The target was a bacterial amidohydrolase-related domain-containing protein.

Target sequence: MRYFDINAWLGEWPFRSLRDNTPDALIARLERAGIGSAAVSQIEGMFHRHPQPANEKLAVAVAPHPDKLVPIATINPRFPKWEVDLTRCQEDLGMRGVRLFPQYHDYPVDGPEGRRVIGACRERGLPVFIPHRVEDVRQRNWMDPGRVVDLNQVANVISSEPEATVVIPNARSLASTPLLNRREIRDQSWYFDLSLAEVHYVLHQSVDRMTDLAEFIEQGGEQHLLFGTHAPFSYPSAARVKSAVLPVNAETLEDICYNRAAQILGL

Starting nanobody binder (numbered sequentially along the chain): DVQLVESGGGLVQPGGSLRLSCAASESKTKDMLIAWYRQGPGEQRELVAVILNEDLIKYADSVKGRFTISRDNAKNMVYLLMSNLRPEDTAVYYCNRGSGGPWGQGTQVTVSS

This is the structural model for those sequences.
């Protein structure tokens, strides 16, 4: 089984120290968990109005590992001339997708700014990543200004951009998600990753099976799943354990763990 | 996808110099991140140098002080000037955008007396 991590990070988190947040260290940590490659974004971009210097740093940082690290740009659609930055990220910096931080860049994801950047990504054939959260609420520093991104707003923007590919890392409670329950978007190209799903199964010894993911899959949600770890915020082994017990056939598991991410990123 | 073409390899004696060239076949390399890699016999491909702009250049430790990566926007070219060549620099050299994608055929550099 090959594993592609759709949801990994480089750089510094200002609210706590992260281990293994450099390219070599992250790769070594992922490889110890049997994960051969990852999509990565530079953490610092979410804290800058102009994230482009973080994107440039990322592009240089992944260059030693061109077959293992796939860079995902940070774009702030509130920054003037963000379209120039987007074009440069795709054409000059080799970025294979765009990550948005509506909560850190202070805009509603289904407002004019969010719709414009998501439309621009669709036109370019770039997947857009909209993390539901960055730090889990159980580890979130009181000074961290980031709130969860409202999944109803995400559903609104997916509905308005039916040909866009939207990845939503770090969601929880997938079986009750507004995305799966909205019939008009049910079959569109939106995806959750495993990173923060089923936190209780991973952390609590008295929970001996995954119920949320099982219910989500039973509702036909398996086509909307991707493997992801949220490393280095989280331990990659947690996502590996979840993947090992998913109630899916071997072909679907290969799609979740590798093939779907490879198609989304054009690998 | 931008397709990049390498040239300028050859046979050279130890201590000699070569300049490798990297060109895009149908697009400009201006402002594009370009990296040189090399792969020796039975070895993994490794980074040699990367350039984004004059302020963002990085070299592998094994080539620092001997190799220089540079960009000529007027000629739409990225170069790798290799000086004081050693037998262990023998490899196929590739240029690439640094984020995967298609690899060219490369250009062979052979350092032998």
């Amino acid at each position: 089984m090959r594993y592609f991590d759709i949801n990994a990070w480089l750089g510094e988190w200002p609210f706590r120290s992260l281990r293994d947040n450099t390219p070599d260290a992250l790769i070594a940590r992922l490889e110890r968990a049997g994960i051969g490659s990852a999509a990565v974004s530079q953490i610092e971009g979410m804290f800058h109005r102009h994230p482009q210097p973080a994107n440039e740093k990322l592009a240089v940082a992944v260059a030693p590992h061109p077959d293992k690290l796939v860079p995902i740009a940070t774009i702030n659609p509130r920054f003037p001339k963000w379209e120039v930055d987007l074009t440069r990220c795709q054409e000059d910096l080799g970025m294979r997708g765009v990550r948005l931080f509506p909560q850190y860049h202070d805009y509603p994801v289904d407002g004019p700014e969010g719709r414009r950047v998501i439309g621009a990504c669709r036109e370019r054939g770039l997947p857009v990543f909209i993390p539901h959260r960055v730090e889990d609420v159980r580890q979130r520093n009181w000074m961290d200004p980031g709130r969860v991104v409202d999944l109803n707003q995400v559903a609104n923007v997916i509905s308005s951009e039916p040909e866009a590919t939207v990845v939503i890392p770090n969601a929880r409670s997938l079986a009750s998600t507004p995305l799966l329950n909205r019939r008009e978007i049910r079959d569109q190209s939106w995806y959750f990753d495993l990173s923060l799903a089923e936190v209780h199964y991973v952390l609590h010894q008295s929970v001996d099976r995954m119920t949320d993911l099982a219910e989500f899959i039973e509702q036909g949600g398996e086509q909307h799943l991707l493997f992801g770890t949220h490393a280095p915020f989280s331990y990659p082994s947690a996502a590996r354990v979840k993947s090992a017990v998913l109630p899916v056939n071997a072909e679907t598991l290969e799609d979740i763990c590798y093939n779907r991410a490879a198609q989304i990123l054009g690998l | 996808d931008v397709q990049l073409v390498e040239s300028g390899g050859g046979l050279v004696q130890p201590g000699g110099s070569l300049r490798l060239s990297c060109a895009a076949s149908e697009s400009k390399t201006k402002d594009m991140l370009i990296a040189w890699y090399r792969q020796g016999p039975g070895e993994q491909r490794e980074l040699v140098a990367v350039i984004l702009n004059e302020d963002l250049i990085k070299y592998a430790d094994s080539v620092k002080g001997r190799f220089t990566i540079s960009r000529d926007n007027a000629k739409n070219m990225v170069y790798l000037l290799m000086s004081n060549l050693r037998p262990e620099d023998t490899a196929v050299y590739y240029c690439n955008r640094g984020s995967g994608g298609p690899w060219g055929q490369g250009t062979q550099v052979t350092v032998s007396s």

All structures and effects on binding were computed, and none was tested experimentally.

## Mutant 1: M32->N

The binder's M32, in CDR1, lay against target D92. Put simply, M32->N was predicted to make the binder stick much less tightly, and it was not kept. The mutant could not be placed reliably on the target. The shorter, polar asparagine may have lost nonpolar contact or unsettled the loop.

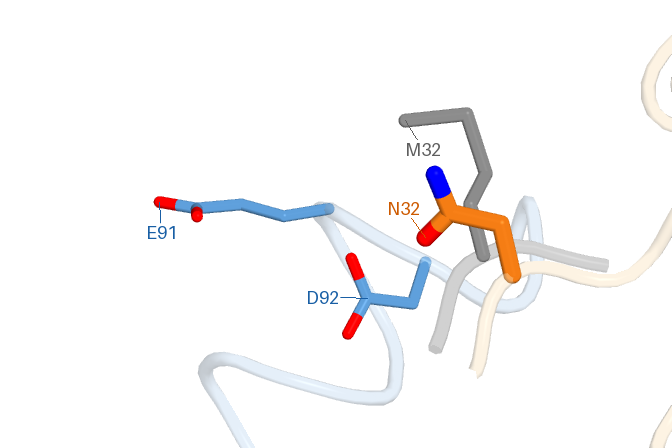
M32->N beside target E91 and D92, with the old side chain in gray, the new one in orange and target residues in blue. Throughout, dashed lines are the polar contacts of just the one model drawn; the text counts only contacts that most of the models share.

## Mutant 2: L52->V + G101->S

L52, in CDR2, rested on target E56 and L93, while G101, in CDR3, grazed target R96. The pair was flagged as probably tighter than the starting design, and this mutant became the parent. V52 only brushed target E56, V60, R88 and L93, and S101 remained peripheral. Binder L33 traded target V60 for L93, and binder L56 picked up V60. The smaller valine may have let its neighbors settle, but neither swap was tested alone.

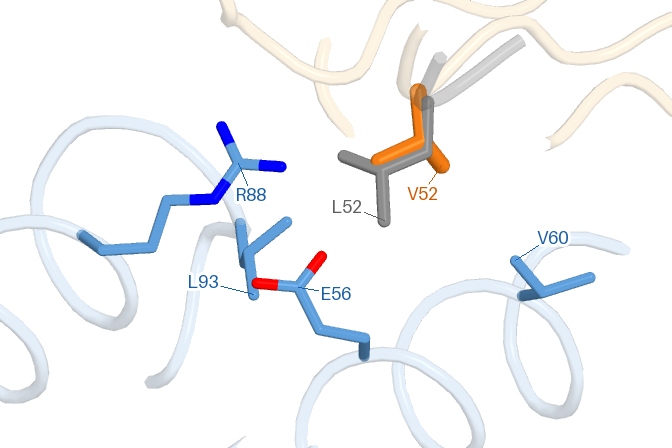
L52->V with target E56, V60, R88 and L93.

## Mutant 3: K58->L

K58, in CDR2, leaned on target V60. The K58->L change seemed to hurt predicted binding and was dropped. Leucine still touched V60, while binder L47 lost contact with target A63. Lysine's aliphatic stem already offered V60 a nonpolar surface, so leucine may have had little to add.

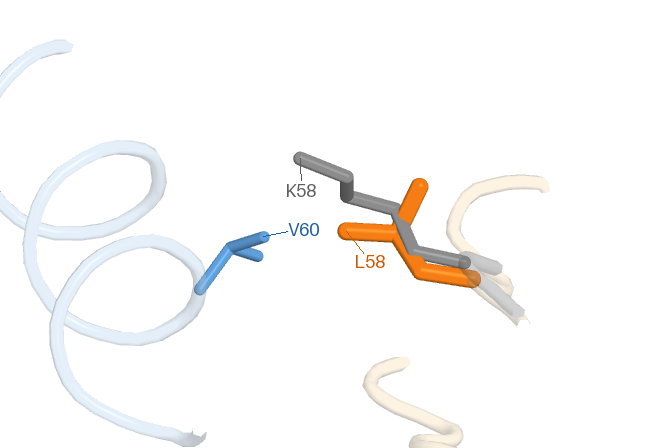
K58->L next to target V60.

## Mutant 4: L56->W

L56, in CDR2, also met target V60. The binder with L56->W was expected to bind less avidly than the parent, which was retained. Tryptophan found no lasting partner on the target, and binder L47 lost target A63. The rigid indole was probably too bulky to take leucine's place against the helix.

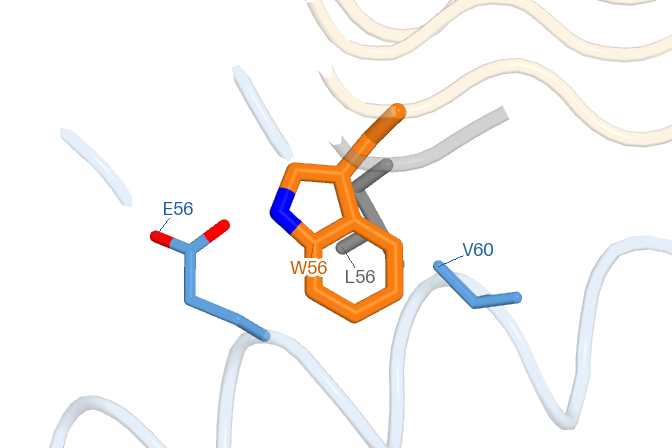
L56->W near target E56 and V60.

## Mutant 5: R97->I

R97, in CDR3, hydrogen-bonded to the backbone of target E91. In short, R97->I loosened the modeled binding and was discarded. Isoleucine only skimmed target E91, D92 and G94. Its side chain cannot donate a hydrogen bond, and it also lacks the positive charge that probably suited this acidic helix end.

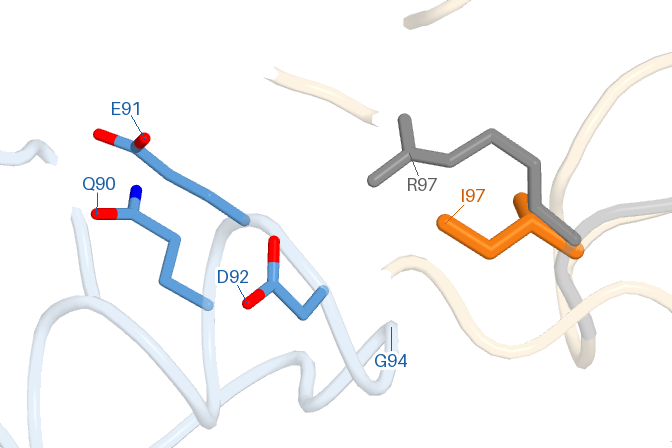
R97->I with target Q90, E91, D92 and G94.

## Mutant 6: D31->N

D31, in CDR1, hydrogen-bonded through its backbone to target R88. D31->N was flagged as probably tighter than the parent and was carried forward. Asparagine kept the same bond, so the contacts did not explain the gain. Removing a negative charge near target D92, with little change in shape, may have eased repulsion.

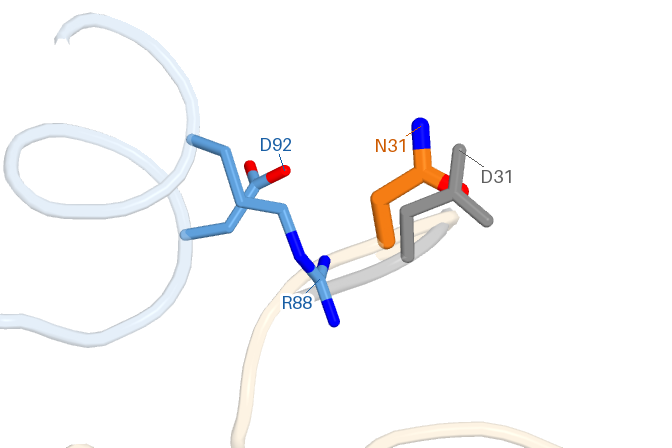
D31->N beside target R88 and D92.

## Mutant 7: K28->I + S99->A

K28, in CDR1, had no persistent target partner. S99, in CDR3, sat against target P71 and hydrogen-bonded through its backbone to target R96. Together the changes seemed to hurt predicted binding severely, and neither was kept. I28 stayed off the target, while A99 kept the backbone bond but touched target P66 and V70 instead of P71. Binder T29 and M32 gained contacts with target D92, evidently without compensating. Loss of the serine hydroxyl was a plausible cause, although K28->I could have contributed.

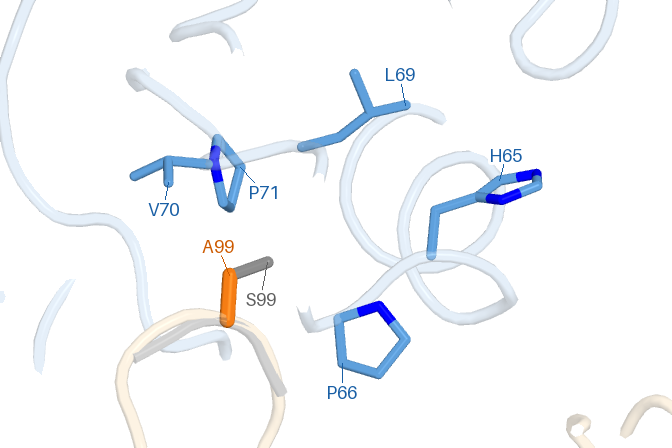
S99->A with target H65, P66, L69, V70 and P71.

## Mutant 8: S99->L

This swap altered only S99, which touched target P71 and made the backbone bond to target R96. The binder with S99->L was expected to bind far less avidly, so the parent stood. Leucine kept that bond and reached target P66, D67, V70 and L267, and binder L56 gained target E56. However, binder D1 lost its salt bridge to target R96, and binder W103 lost its hydrogen bond to target D67. The larger, nonpolar side chain may have displaced these polar pairings.

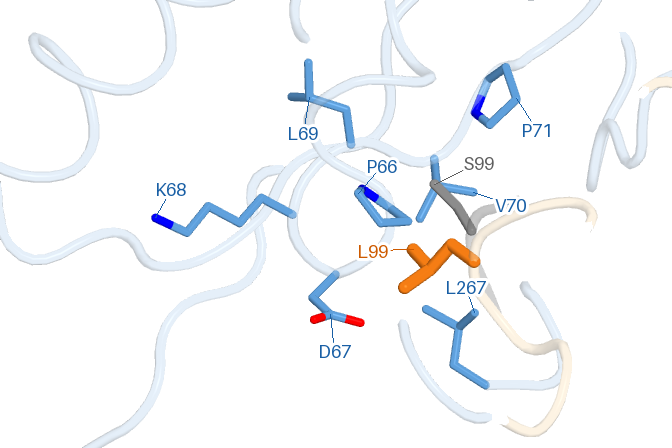
S99->L among target P66, D67, K68, L69, V70, P71 and L267.

## Mutant 9: K58->I

The parent's K58 still rested on target V60. Put simply, K58->I was predicted to leave the binder sticking about as tightly as before, and it was not adopted. Isoleucine touched V60, while binder L47 and V50 both lost target A63. Neither branched hydrocarbon had improved on lysine, and the contacts did not explain why isoleucine fared better than leucine.

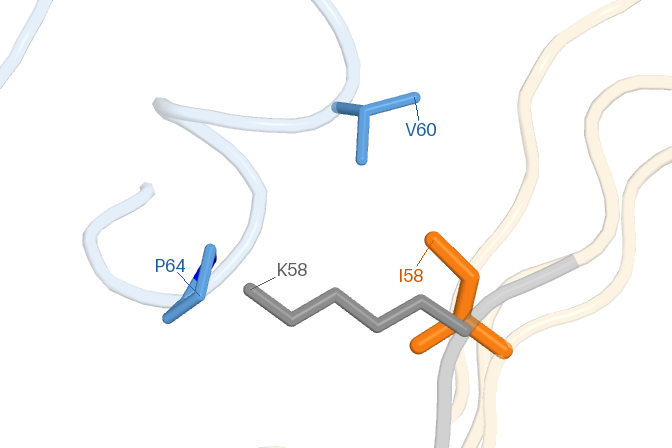
K58->I with target V60 and P64.

## Mutant 10: L33->E + L56->M

L33, in CDR1, lay against target A59 and L93 and shared a backbone-to-backbone hydrogen bond with target D92. Binder L56 contacted target V60. The pair was flagged as probably looser than the parent and was set aside. E33 preserved leucine's contacts, M56 touched target E56 as well as V60, and the backbone of binder V52 gained a hydrogen bond to target R88. A carboxylate on a nonpolar patch beside D92 was probably costly, though the swaps were not separated.

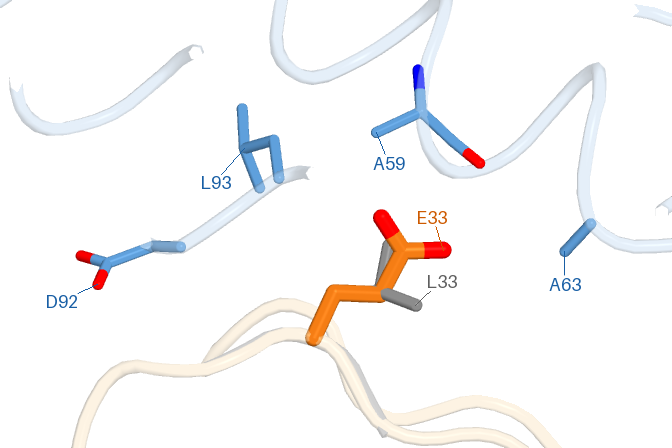
L33->E with target A59, A63, D92 and L93.

## Mutant 11: G100->M

G100, in CDR3, offered only a backbone hydrogen bond to target R96. The G100->M change seemed to help predicted binding, and this mutant became the parent. Methionine nestled against target S37, D67, V70 and L267, and its backbone now bonded to that of target P66. Binder R45 lost its salt bridge with target D67. The flexible side chain probably buried enough previously unused, partly nonpolar surface to outweigh that loss.

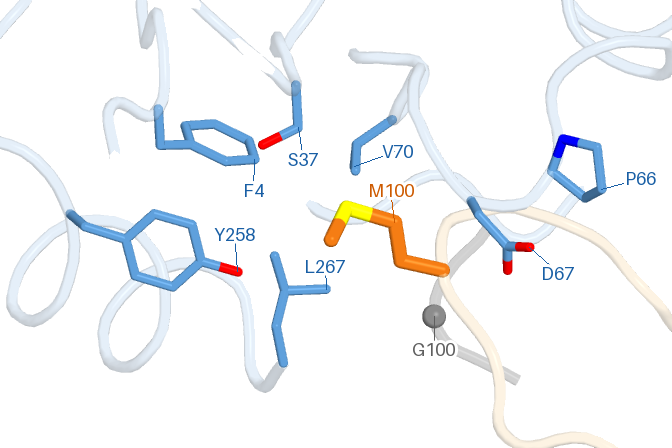
G100->M among target F4, S37, P66, D67, V70, Y258 and L267.

## Mutant 12: N31->K + S99->Q

N31 bonded through its backbone to target R88. In this parent, S99 hydrogen-bonded to the backbone of target G94 and, through its own backbone, to target R96. The binder with both swaps was expected to bind less avidly and was not pursued. K31 kept its bond and added contact with target D92. Q99 kept the R96 bond and touched target P71 and G94, but bonded to the backbone of target L93 in place of G94. Binder D1 lost its salt bridge to R96. Glutamine may have been too long for the site, although the lysine's share was unresolved.

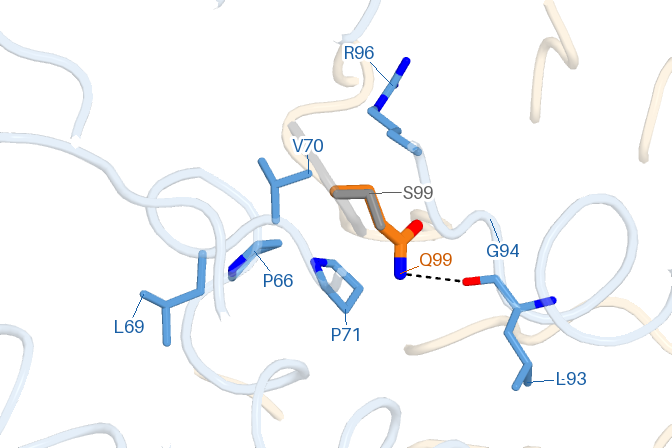
S99->Q with target P66, L69, V70, P71, L93, G94 and R96.

## Mutant 13: S99->A + M100->G

S99 held its hydrogen bonds to target G94 and R96, while M100 covered target S37, D67, V70 and L267. In short, the pair was predicted to make the binder stick far less tightly, and both residues were left as they were. A99 touched target P71 and kept the R96 bond, but not the one to G94. G100 retained only the backbone bond to target P66, and binder W103 no longer lay against target D67. The reversion gave up methionine's earlier gain, and losing the hydroxyl probably added to the cost.

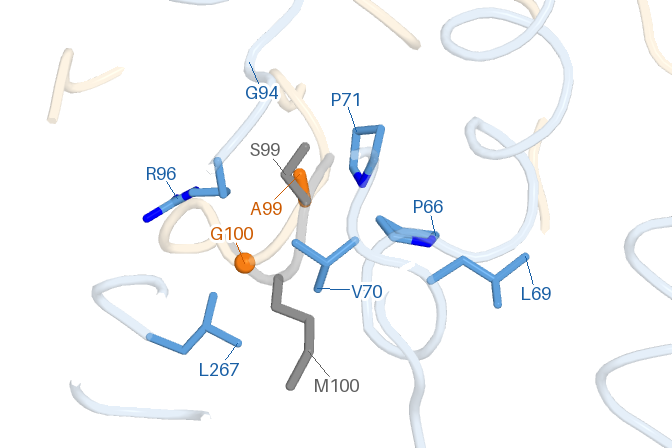
S99->A + M100->G with target P66, L69, V70, P71, G94, R96 and L267.

## Mutant 14: S99->L

S99, bonded to target G94 and R96, was again swapped for leucine, now alongside M100. S99->L was flagged as probably much looser than the parent and was rejected. Leucine touched target P71 and G94 and kept the R96 bond, but lost the G94 bond. Binder L56 gained target E56, whereas binder D1, M100 and W103 lost contacts with target R96, S37 and D67, respectively. The large drop in both backgrounds suggested a site suited to a small, polar side chain.

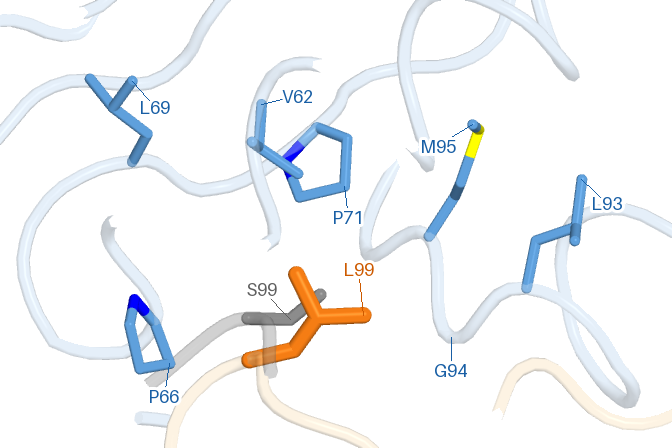
S99->L with target V62, P66, L69, P71, L93, G94 and M95.

## Mutant 15: G98->W + M100->V

G98, in CDR3, just grazed target P66, and M100 occupied the patch formed by target S37, D67, V70 and L267. The combined change seemed to hurt predicted binding greatly and was not kept. No dependable binding arrangement emerged. Tryptophan may have crowded a loop that needed glycine's flexibility, or valine may have lacked methionine's reach.

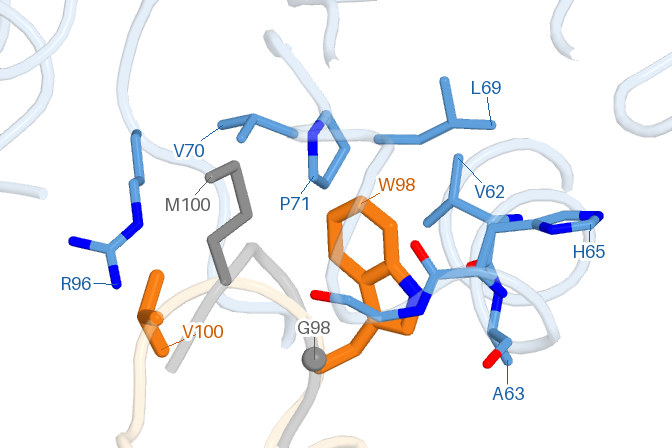
G98->W + M100->V, laid onto the parent's pose, with target V62, A63, H65, P66, L69, V70, P71 and R96.

## Mutant 16: V52->Y + G98->M

V52 now rested on target V60, and G98 lightly touched target P66. The binder with V52->Y + G98->M was expected to bind far less avidly, and the parent was retained. Its position on the target was too uncertain to assign contacts. Both swaps added bulk, so crowding at either site was plausible. Like the preceding mutant it lacked G98, but neither isolated that loss.

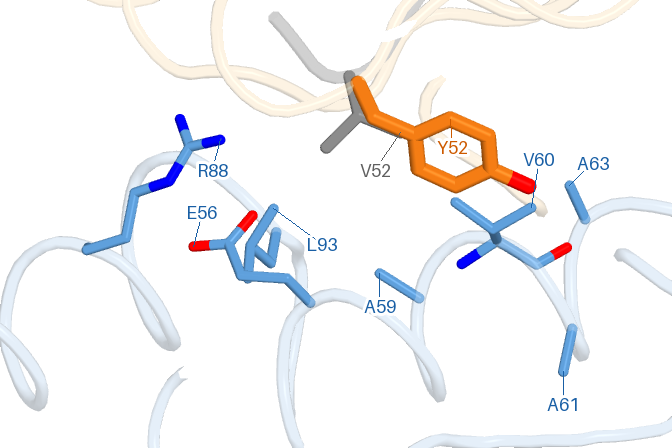
V52->Y, laid onto the parent's pose, with target E56, A59, V60, A61, A63, R88 and L93.

## Design preferences

The best design was mutant 11, carrying D31->N + L52->V + G100->M + G101->S. Its interface was modeled with confidence, and it was predicted to bind far more tightly than the starting nanobody.

Final sequence: DVQLVESGGGLVQPGGSLRLSCAASESKTKNMLIAWYRQGPGEQRELVAVIVNEDLIKYADSVKGRFTISRDNAKNMVYLLMSNLRPEDTAVYYCNRGSMSPWGQGTQVTVSS

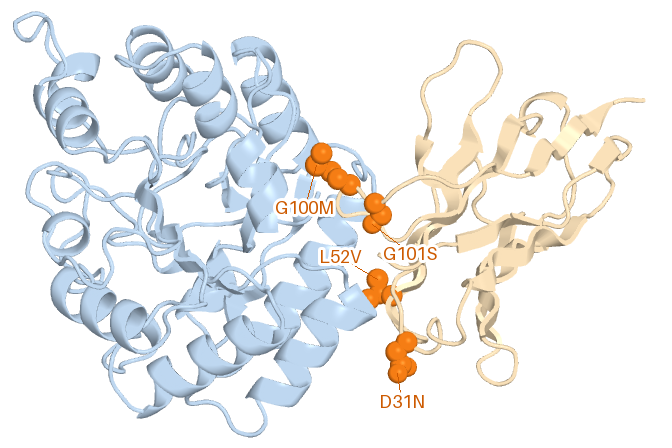
The final complex, with the target in pale blue, the binder in pale orange and side chains that differ from the start as orange spheres.

In CDR3, the predictions favored a hydrogen-bond donor, R97, toward the backbone of target E91, and a small hydroxyl residue, S99, toward that of G94. They also favored the long, flexible M100 against target V70 and L267. Binder N31, bonded to target R88, was preferred to aspartate.

Along the target helix bearing A59, V60 and A63, the favored designs used modest aliphatic side chains at binder L33, V50, V52 and L56. Binder K58 tolerated isoleucine without gaining from it. Framework residues completed the interface, although none was varied: Y37 and W103 flanked target P66, L47 met target P64, and D1 paired with target R96.

Single swaps argued against asparagine at binder position 32, tryptophan at 56, leucine at 58 or 99, and isoleucine at 97. Paired swaps cautioned, less conclusively, against an acid at 33, an aromatic at 52, bulk at 98, and alanine or glutamine at 99. Overall, the predictions favored adding nonpolar contact where there was room, as at position 100, while preserving the hydrogen bonds to the target's backbone.